# Nanobody replacements against a DUF6265 domain-containing protein

The target is a bacterial DUF6265 domain-containing protein, possibly a single domain of it.

Target sequence: MKNLLIPFLFVLCLQANAQENKPTIDDLNFLRGYWVGDGFGGVSEEVWMPASLGRMNGIYKHMKDDQTTFMEFMDIFTVNDTIRLRLKHFNPDMTGWEEKDKYVTFTLQSVEPNKAIFKGLIYELVDPNYLKVSLKLKQKDGSVNTEVFNFRRKTL

Starting nanobody: QVQLQESGGGLVQAGGSLRLSCAASGRGFLPPLMGWYRQAPGKERELVATILFSGYPEYADSVRGRFTIARDNAKNTVYLQMNSLNPEDTAVYYCNANAHHLRDGILYNYWGQGTQVTVSS

Backbone model:
């Protein structure tokens, strides 16, 4: 009698653990806030709203020589059980770069506490006030260079 | 796959002008940054100018005021107008693009084959 209960309990624990390991948009709430840093030889600002209704939205602004050079609207969402970050680029006058139904899209590969690994894009909260963002640049020969944004949290 | 095709190089006398062109071709990509690099014999490849999709340009100090970079986003083509050329501008000029393939988000770095610019005294 006791041996029949152990196999059933083991199967139940495995199923529960598999369900608990799925990433959710709420796992990305460490991105929330206002961030100022570097990147592309200039100054970067990034803002993330809290997760709401299964979605997380952000804005990025790049500046150099006291000018805005471009901006991004960013959207983290779920489709077919896959979390994606998509964005569109804009000129300072709000003219868009991408066509109406086109986006730059990054697929989430894994999440850890304070770290989200998208394909080609990594967000890591190194400490409560330091967000490190890594963007992969792939060469024709398969080698990878990395652009690193060192963001400091700022008060709005 | 993105391909970069340079044109417009050649031989010119000091004080003259040349206009380089580079067309980027391929499907499903967007090049946030395009530009020109150059390499003289026995020297390292150096930045000449870059231009963002927004039209924001950057220049190396050695060419500022003499060279003008521009882009035509409808054609994915970048231009380098080179004025007041001197013998120190003699080099192979390479087109460069950093581009997203829109479906995977990865930023790729592409180079052209190069075009020779020779400035005679």
């Amino acid at each position: 009698m006791k041996n029949l209960l152990i196999p059933f309990l083991f199967v139940l624990c495995l199923q529960a653990n598999a369900q608990e390991n799925k990433p959710t948009i709420d796992d990305l709430n460490f991105l929330r806030g206002y961030w100022v840093g570097d990147g592309f030889g200039g100054v970067s600002e990034e803002v993330w709203m809290p997760a709401s209704l299964g979605r997380m939205n952000g804005i990025y602004k790049h500046m150099k020589d006291d000018q805005t050079t471009f901006m991004e609207f960013m959207d983290i969402f779920t489709v077919n059980d896959t979390i994606r970050l998509r964005l569109k680029h804009f000129n300072p006058d709000m003219t868009g770069w991408e066509e109406k139904d086109k986006y730059v899209t990054f697929t989430l590969q894994s999440v850890e506490p304070n770290k989200a690994i998208f394909k080609g894009l990594i967000y890591e909260l190194v400490d409560p006030n330091y967000l490190k963002v890594s963007l992969k640049l792939k060469q024709k020969d398969g080698s990878v260079n990395t652009e690193v944004f060192n963001f400091r949290r700022k008060t709005l | 796959q993105v391909q970069l095709q340079e044109s417009g190089g050649g031989l010119v006398q000091a004080g003259g002008s040349l206009r380089l062109s580079c067309a980027a071709s391929g499907r499903g990509f967007l090049p946030p940054l395009m530009g020109w690099y150059r390499q003289a014999p026995g020297k390292e490849r150096e930045l000449v100018a870059t231009i963002l999709f927004s039209g924001y340009p950057e220049y190396a100090d050695s060419v500022r005021g003499r060279f003008t970079i521009a882009r035509d986003n409808a054609k994915n083509t970048v231009y380098l107008q080179m004025n007041s050329l001197n013998p120190e501008d003699t080099a192979v000029y390479y087109c460069n693009a950093n581009a997203h393939h829109l479906r995977d988000g990865i930023l790729y770095n592409y180079w052209g084959q190069g075009t020779q610019v020779t400035v005679s005294s």

The site consists mostly of β-strands and adjoining loops. Initially, CDR1 meets target W97 and E98, CDR2 meets target W97 and the K64–T69 segment, and CDR3 lies along the strands carrying target T105 and K138. Numbering is sequential along each chain rather than by an antibody scheme, and residues belong to the nanobody unless marked as the target's. All structures and outcomes here are computed, not measured in a laboratory.

## Y56→W and N109→Y

In CDR2, Y56 hydrogen-bonds to target D65 and the target K64 backbone. In CDR3, N109 bonds to target Q139 and pairs backbones with target K138. Predicted binding is far weaker than for the starting design. No reliable pose emerges; added bulk or lost side-chain hydrogen bonds could be responsible.

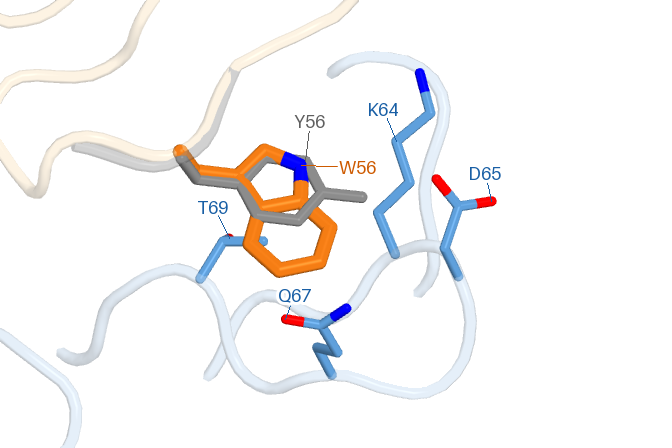
Y56→W is overlaid on the earlier pose, with the old side chain gray, the new one orange and target K64, D65, Q67 and T69 blue. Here and below, any dashes link polar atoms that lie close in one sampled model; only those that persist from model to model count as bonds in the text.

## F53→V and I106→N

F53 in CDR2 rests against target W97, and I106 in CDR3 against target K119. This design ranks far lower, and the model cannot place it with confidence. Both replacements remove nonpolar surface, which may be needed against the tryptophan ring and the lysine's carbon chain.

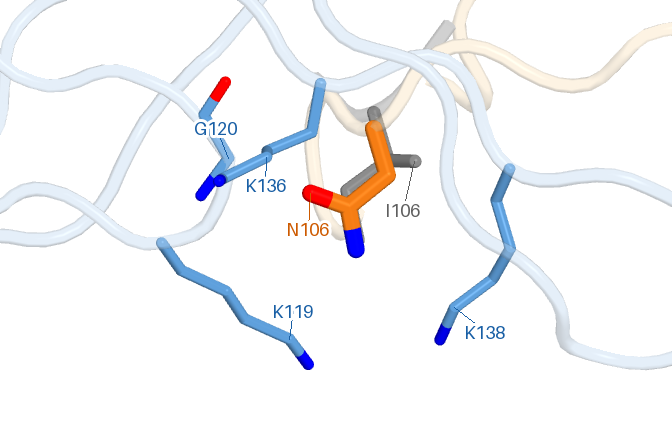
I106→N is overlaid on the earlier pose near target K119 and K138.

## G105→K

G105 in CDR3 forms a backbone hydrogen bond with target T105. Lysine here is predicted to impair binding severely, leaving no dependable pose. The loop probably needs glycine's small size or the backbone angles it allows.

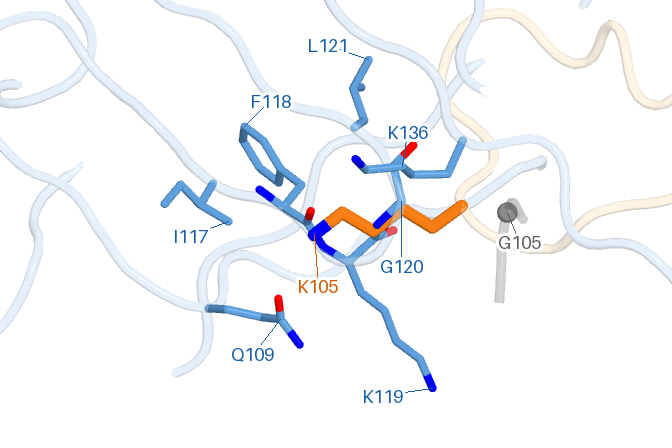
G105→K is overlaid on the earlier pose near target K119, G120 and L121.

## F53→L, L102→F, D104→V and G105→M

F53 contacts target W97. In CDR3, L102 touches target K102, D104 grazes target T105, F106 and K119, and G105 bonds to target T105. By the model, the design is much less likely to bind. Its placement is uncertain, and losing glycine is a plausible but unisolated cause.

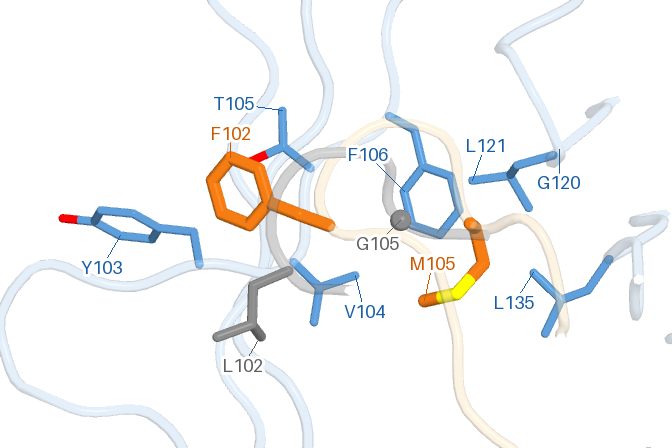
G105→M and L102→F are overlaid on the earlier pose near target V104, T105 and F106.

## L30→V, N98→Y, R103→S and D104→I

L30 in CDR1 lies against target W97 and E98. In CDR3, N98 brushes target L137, while R103 and D104 skim target T105. The combination is expected to hurt greatly. Without a trustworthy pose, the contacts offer no explanation.

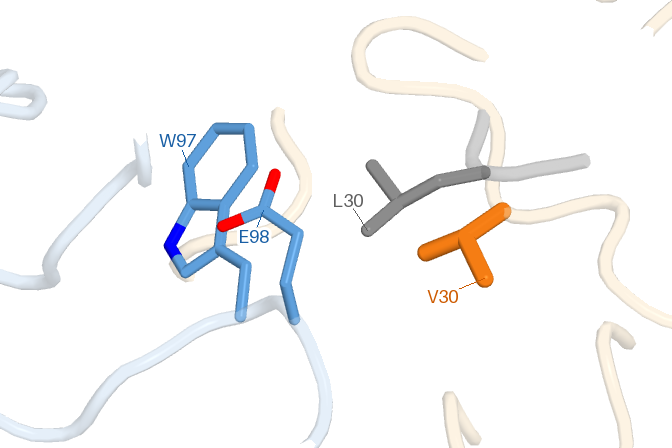
L30→V is overlaid on the earlier pose beside target W97 and E98.

## F53→Y and Y56→F

F53 sits against target W97, while Y56 hydrogen-bonds to target K64 and D65 and touches target Q67 and T69. The pair is predicted to improve binding and replaces the start as the best design so far.

Y53 retains the tryptophan contact. F56 lacks the hydrogen bonds but packs against target K64, D65, Q67 and T69, suggesting that the ring matters more there than the hydroxyl. Neither replacement can be credited alone.

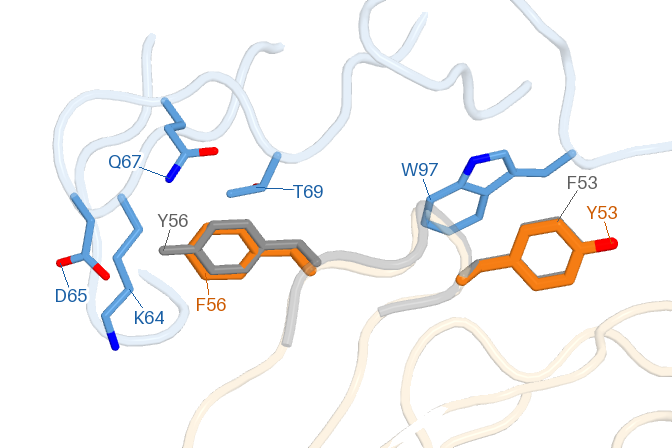
Y56→F and F53→Y are shown with target K64, D65, Q67, T69 and W97.

## D104→N and G105→V

D104 lightly touches target T105, whose backbone bonds to G105. Predicted binding is much weaker, with no settled pose. Asparagine preserves aspartate's shape, so the branched valine in place of glycine seems the likelier cause.

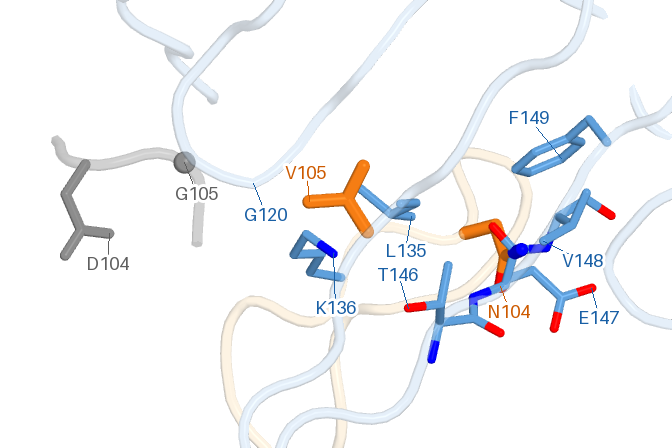
D104→N and G105→V are overlaid on the earlier pose near target G120, L135 and K136.

## P32→V, Y53→L, F56→Y and L102→G

P32 in CDR1 and Y53 both contact target W97, F56 covers the target K64–T69 segment, and L102 meets target K102. The design ranks far lower and cannot be placed reliably. Since the start tolerates Y56, reduced packing or altered loop shape from the other replacements is more suspect.

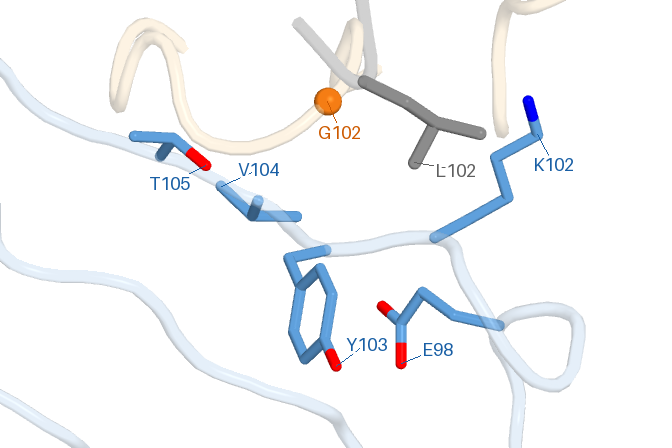
L102→G is overlaid on the earlier pose near target E98, K102 and V104.

## L30→M

L30 touches target W97 and E98. Methionine is expected to hurt binding. M30 keeps only the tryptophan contact, so branched leucine may fill this spot better than a flexible, unbranched chain.

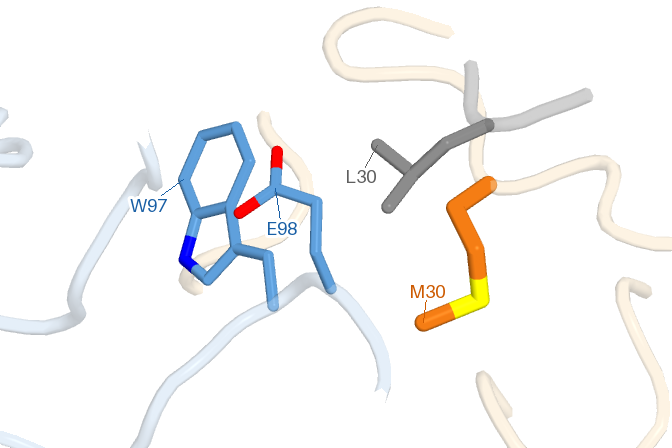
L30→M is shown with target W97 and E98.

## Y53→L and E58→Q

Y53 rests on target W97, and E58 in CDR2 forms a salt bridge with target K64. The model finds this design far less likely to bind and gives no firm pose. Losing the aromatic ring, the negative charge or both could account for this.

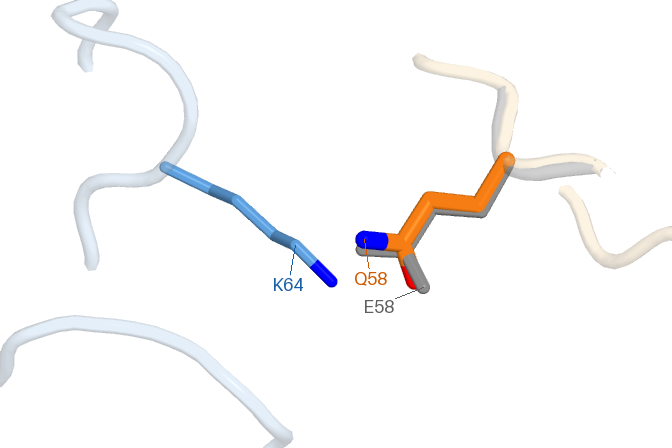
E58→Q is overlaid on the earlier pose beside target K64.

## L52→S

L52 in CDR2 packs against target T69 and F70. This single replacement is predicted to impair binding greatly. No convincing complex results, probably because small, polar serine cannot cover the threonine and phenylalanine as leucine does.

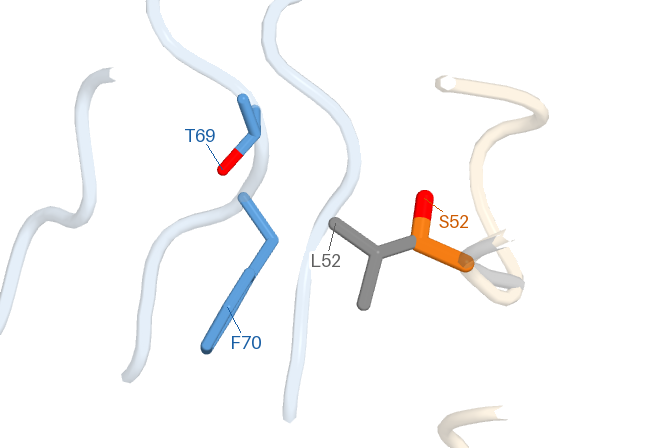
L52→S is overlaid on the earlier pose beside target T69 and F70.

## P32→V, L52→R, N98→A and L107→M

P32 contacts target W97, and L52 contacts target T69 and F70. N98 grazes target L137, which L107 in CDR3 packs against while pairing backbones with target K138. Predicted binding is far weaker, and the pose is unresolved. A charge at the nonpolar position 52 is one possible cause.

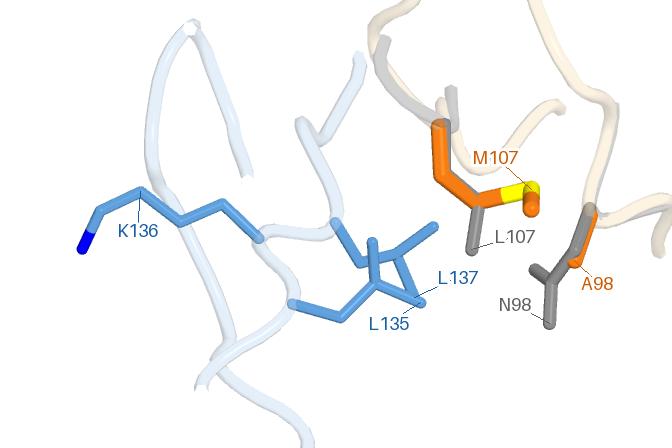
L107→M and N98→A are overlaid on the earlier pose near target L135, K136 and L137.

## H100→W

H100 in CDR3 touches target V104. With tryptophan added to Y53 and F56, the design ranks higher and becomes the best design so far.

W100 reaches target V104, F106 and L135. Broader coverage of this hydrophobic patch appears to outweigh the loss of the backbone bond between G105 and target T105.

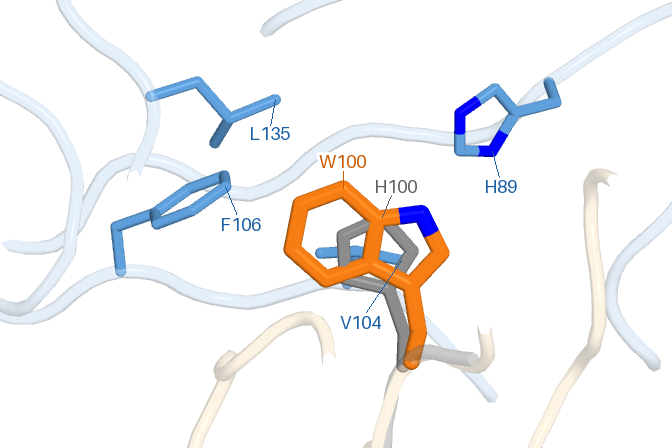
H100→W is shown with target H89, V104, F106 and L135.

## L102→Y and R103→E

L102 now lies against target V104, while R103 has no persistent partner. The replacements are expected to help, and both are carried forward.

Y102 spreads across target E98, K102 and Y103. D104 gains a backbone hydrogen bond to target K119, and W100 exchanges target L135 for T105. P32 loses its packing with target W97, as does L52 with target T69. The tyrosine's wider reach may explain the gain, although E103, still without steady contact, could act through charge or loop shape.

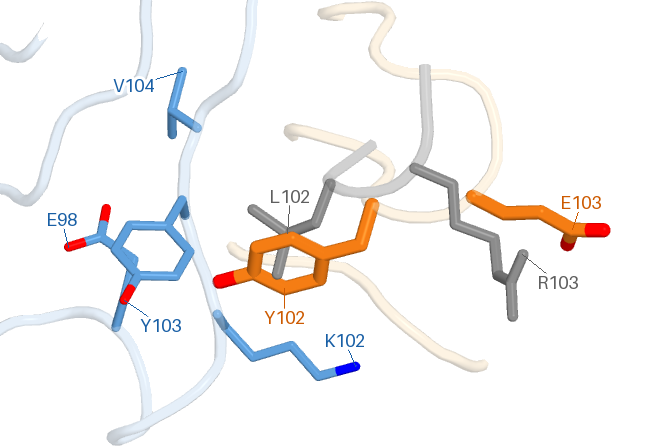
L102→Y and R103→E are shown with target E98, K102, Y103 and V104.

## P31→F, N98→I, W100→Q and D104→T

P31 in CDR1 has no stable contact. N98 touches target L137, W100 covers target V104 through F106, and D104 bonds to target K119. Predicted binding is stronger, making this the best design so far.

F31 also lacks a steady partner, I98 offers target L137 a nonpolar neighbor, Q100 keeps only target V104, and T104 makes glancing contacts. Y53 gains a hydrogen bond to the target W97 backbone, and Y102 and G105 both pair backbones with target T105. L30 releases target E98, and Y102 releases target Y103. Better-seated loops may compensate for the reduced packing, but no replacement is isolated.

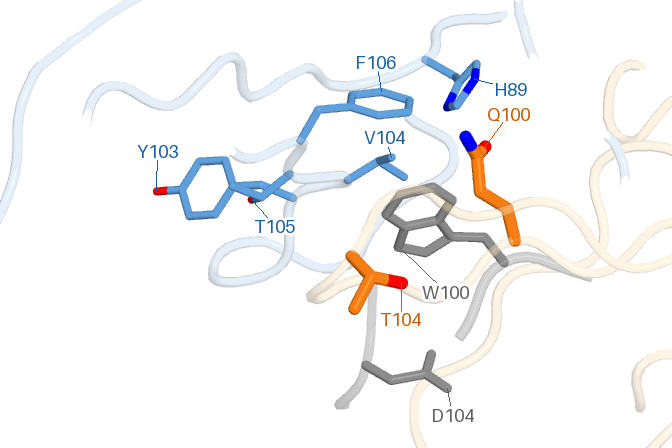
W100→Q and D104→T are shown with target V104, T105 and F106.

## L30→T and N109→S

L30 contacts target W97. N109 packs against target L137 and Q139 and hydrogen-bonds to target K138 and Q139. This design ranks lower and is set aside.

T30 has no lasting contact, and S109 keeps the backbone bond but loses target Q139. Both side chains may be too short, a cost that Y102 regaining target Y103 apparently does not offset.

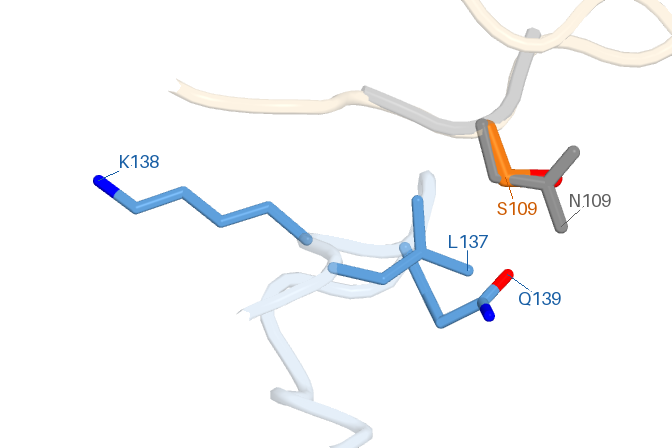
N109→S is shown with target L137, K138 and Q139.

## P32→K, L52→I, Y102→W and T104→A

P32 grazes target W97, L52 again contacts target T69, and T104 skims target T105, F106 and K119. Y102 touches target E98 and K102 and bonds to target T105. The set is predicted to impair binding and is not kept.

K32 gains a salt bridge to target E72, a hydrogen bond to target H89 and packing with target F70 and W97. W102 loses target E98, while I52 and A104 preserve the earlier contacts. Burying the lysine may cost more than its contacts return, though the cause is unclear.

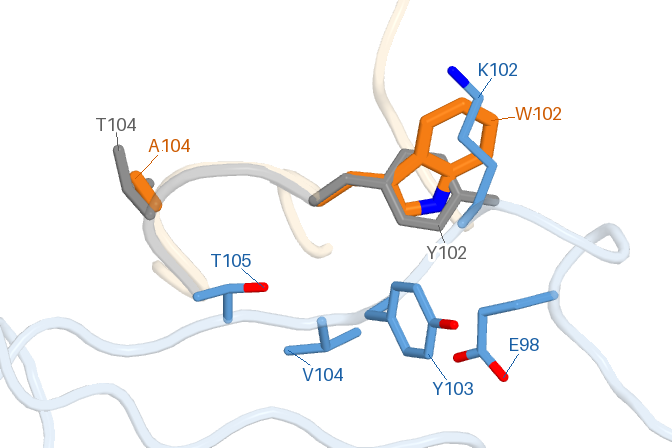
Y102→W and T104→A are shown with target E98, K102 and T105.

## Q100→L and T104→V

Q100 rests against target V104, and T104 only brushes target T105, F106 and K119. By the model, this design is less likely to bind.

L100 keeps the same partner and V104 packs against target K119, but Y53 loses its hydrogen bond to target W97. The more hydrophobic loop may shift how the nanobody sits.

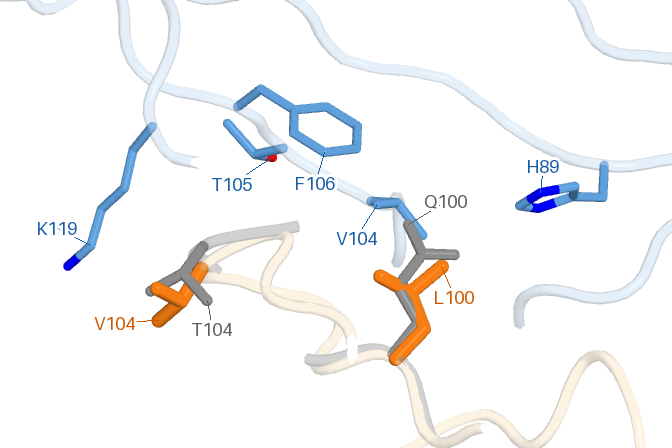
Q100→L and T104→V are shown with target V104, T105, F106 and K119.

## The final design and what the predictions favor

The best design overall carries P31→F, F53→Y, Y56→F, N98→I, H100→Q, L102→Y, R103→E and D104→T. It ranks far higher than the start, with a confidently predicted interface.

Final sequence: QVQLQESGGGLVQAGGSLRLSCAASGRGFLFPLMGWYRQAPGKERELVATILYSGFPEYADSVRGRFTIARDNAKNTVYLQMNSLNPEDTAVYYCNAIAQHYETGILYNYWGQGTQVTVSS

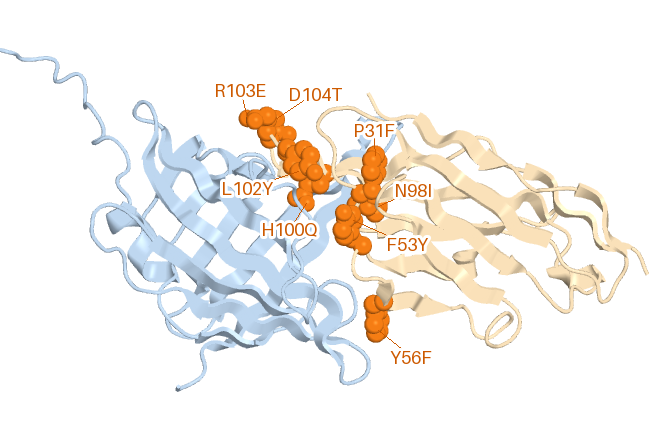
The final complex shows the target in pale blue, the nanobody in pale orange and side chains that differ from the start as orange spheres.

Around target W97, the predictions favor leucine at nanobody position 30 and an aromatic ring at 53. Along target K64–T69, they favor nonpolar L52, aromatic F56 and negatively charged E58. S54, never varied, adds a hydrogen bond to the target T69 backbone.

In CDR3, the favored arrangement pairs the backbones of Y102 and G105 with target T105, and those of L107 and N109 with target K138. Nonpolar I98 and L107 cover target L137, I106 lies against target K119, and N109 reaches target Q139. Position 100 accepts tryptophan or glutamine in different contexts.

The clearest replacements to avoid are G105→K and L52→S, with L30→M carrying a smaller predicted cost. Every design lacking G105 or the ring at 53 ranks far lower, although the ring is only ever removed alongside other changes. Extra contacts or added hydrophobicity alone do not ensure stronger predicted binding.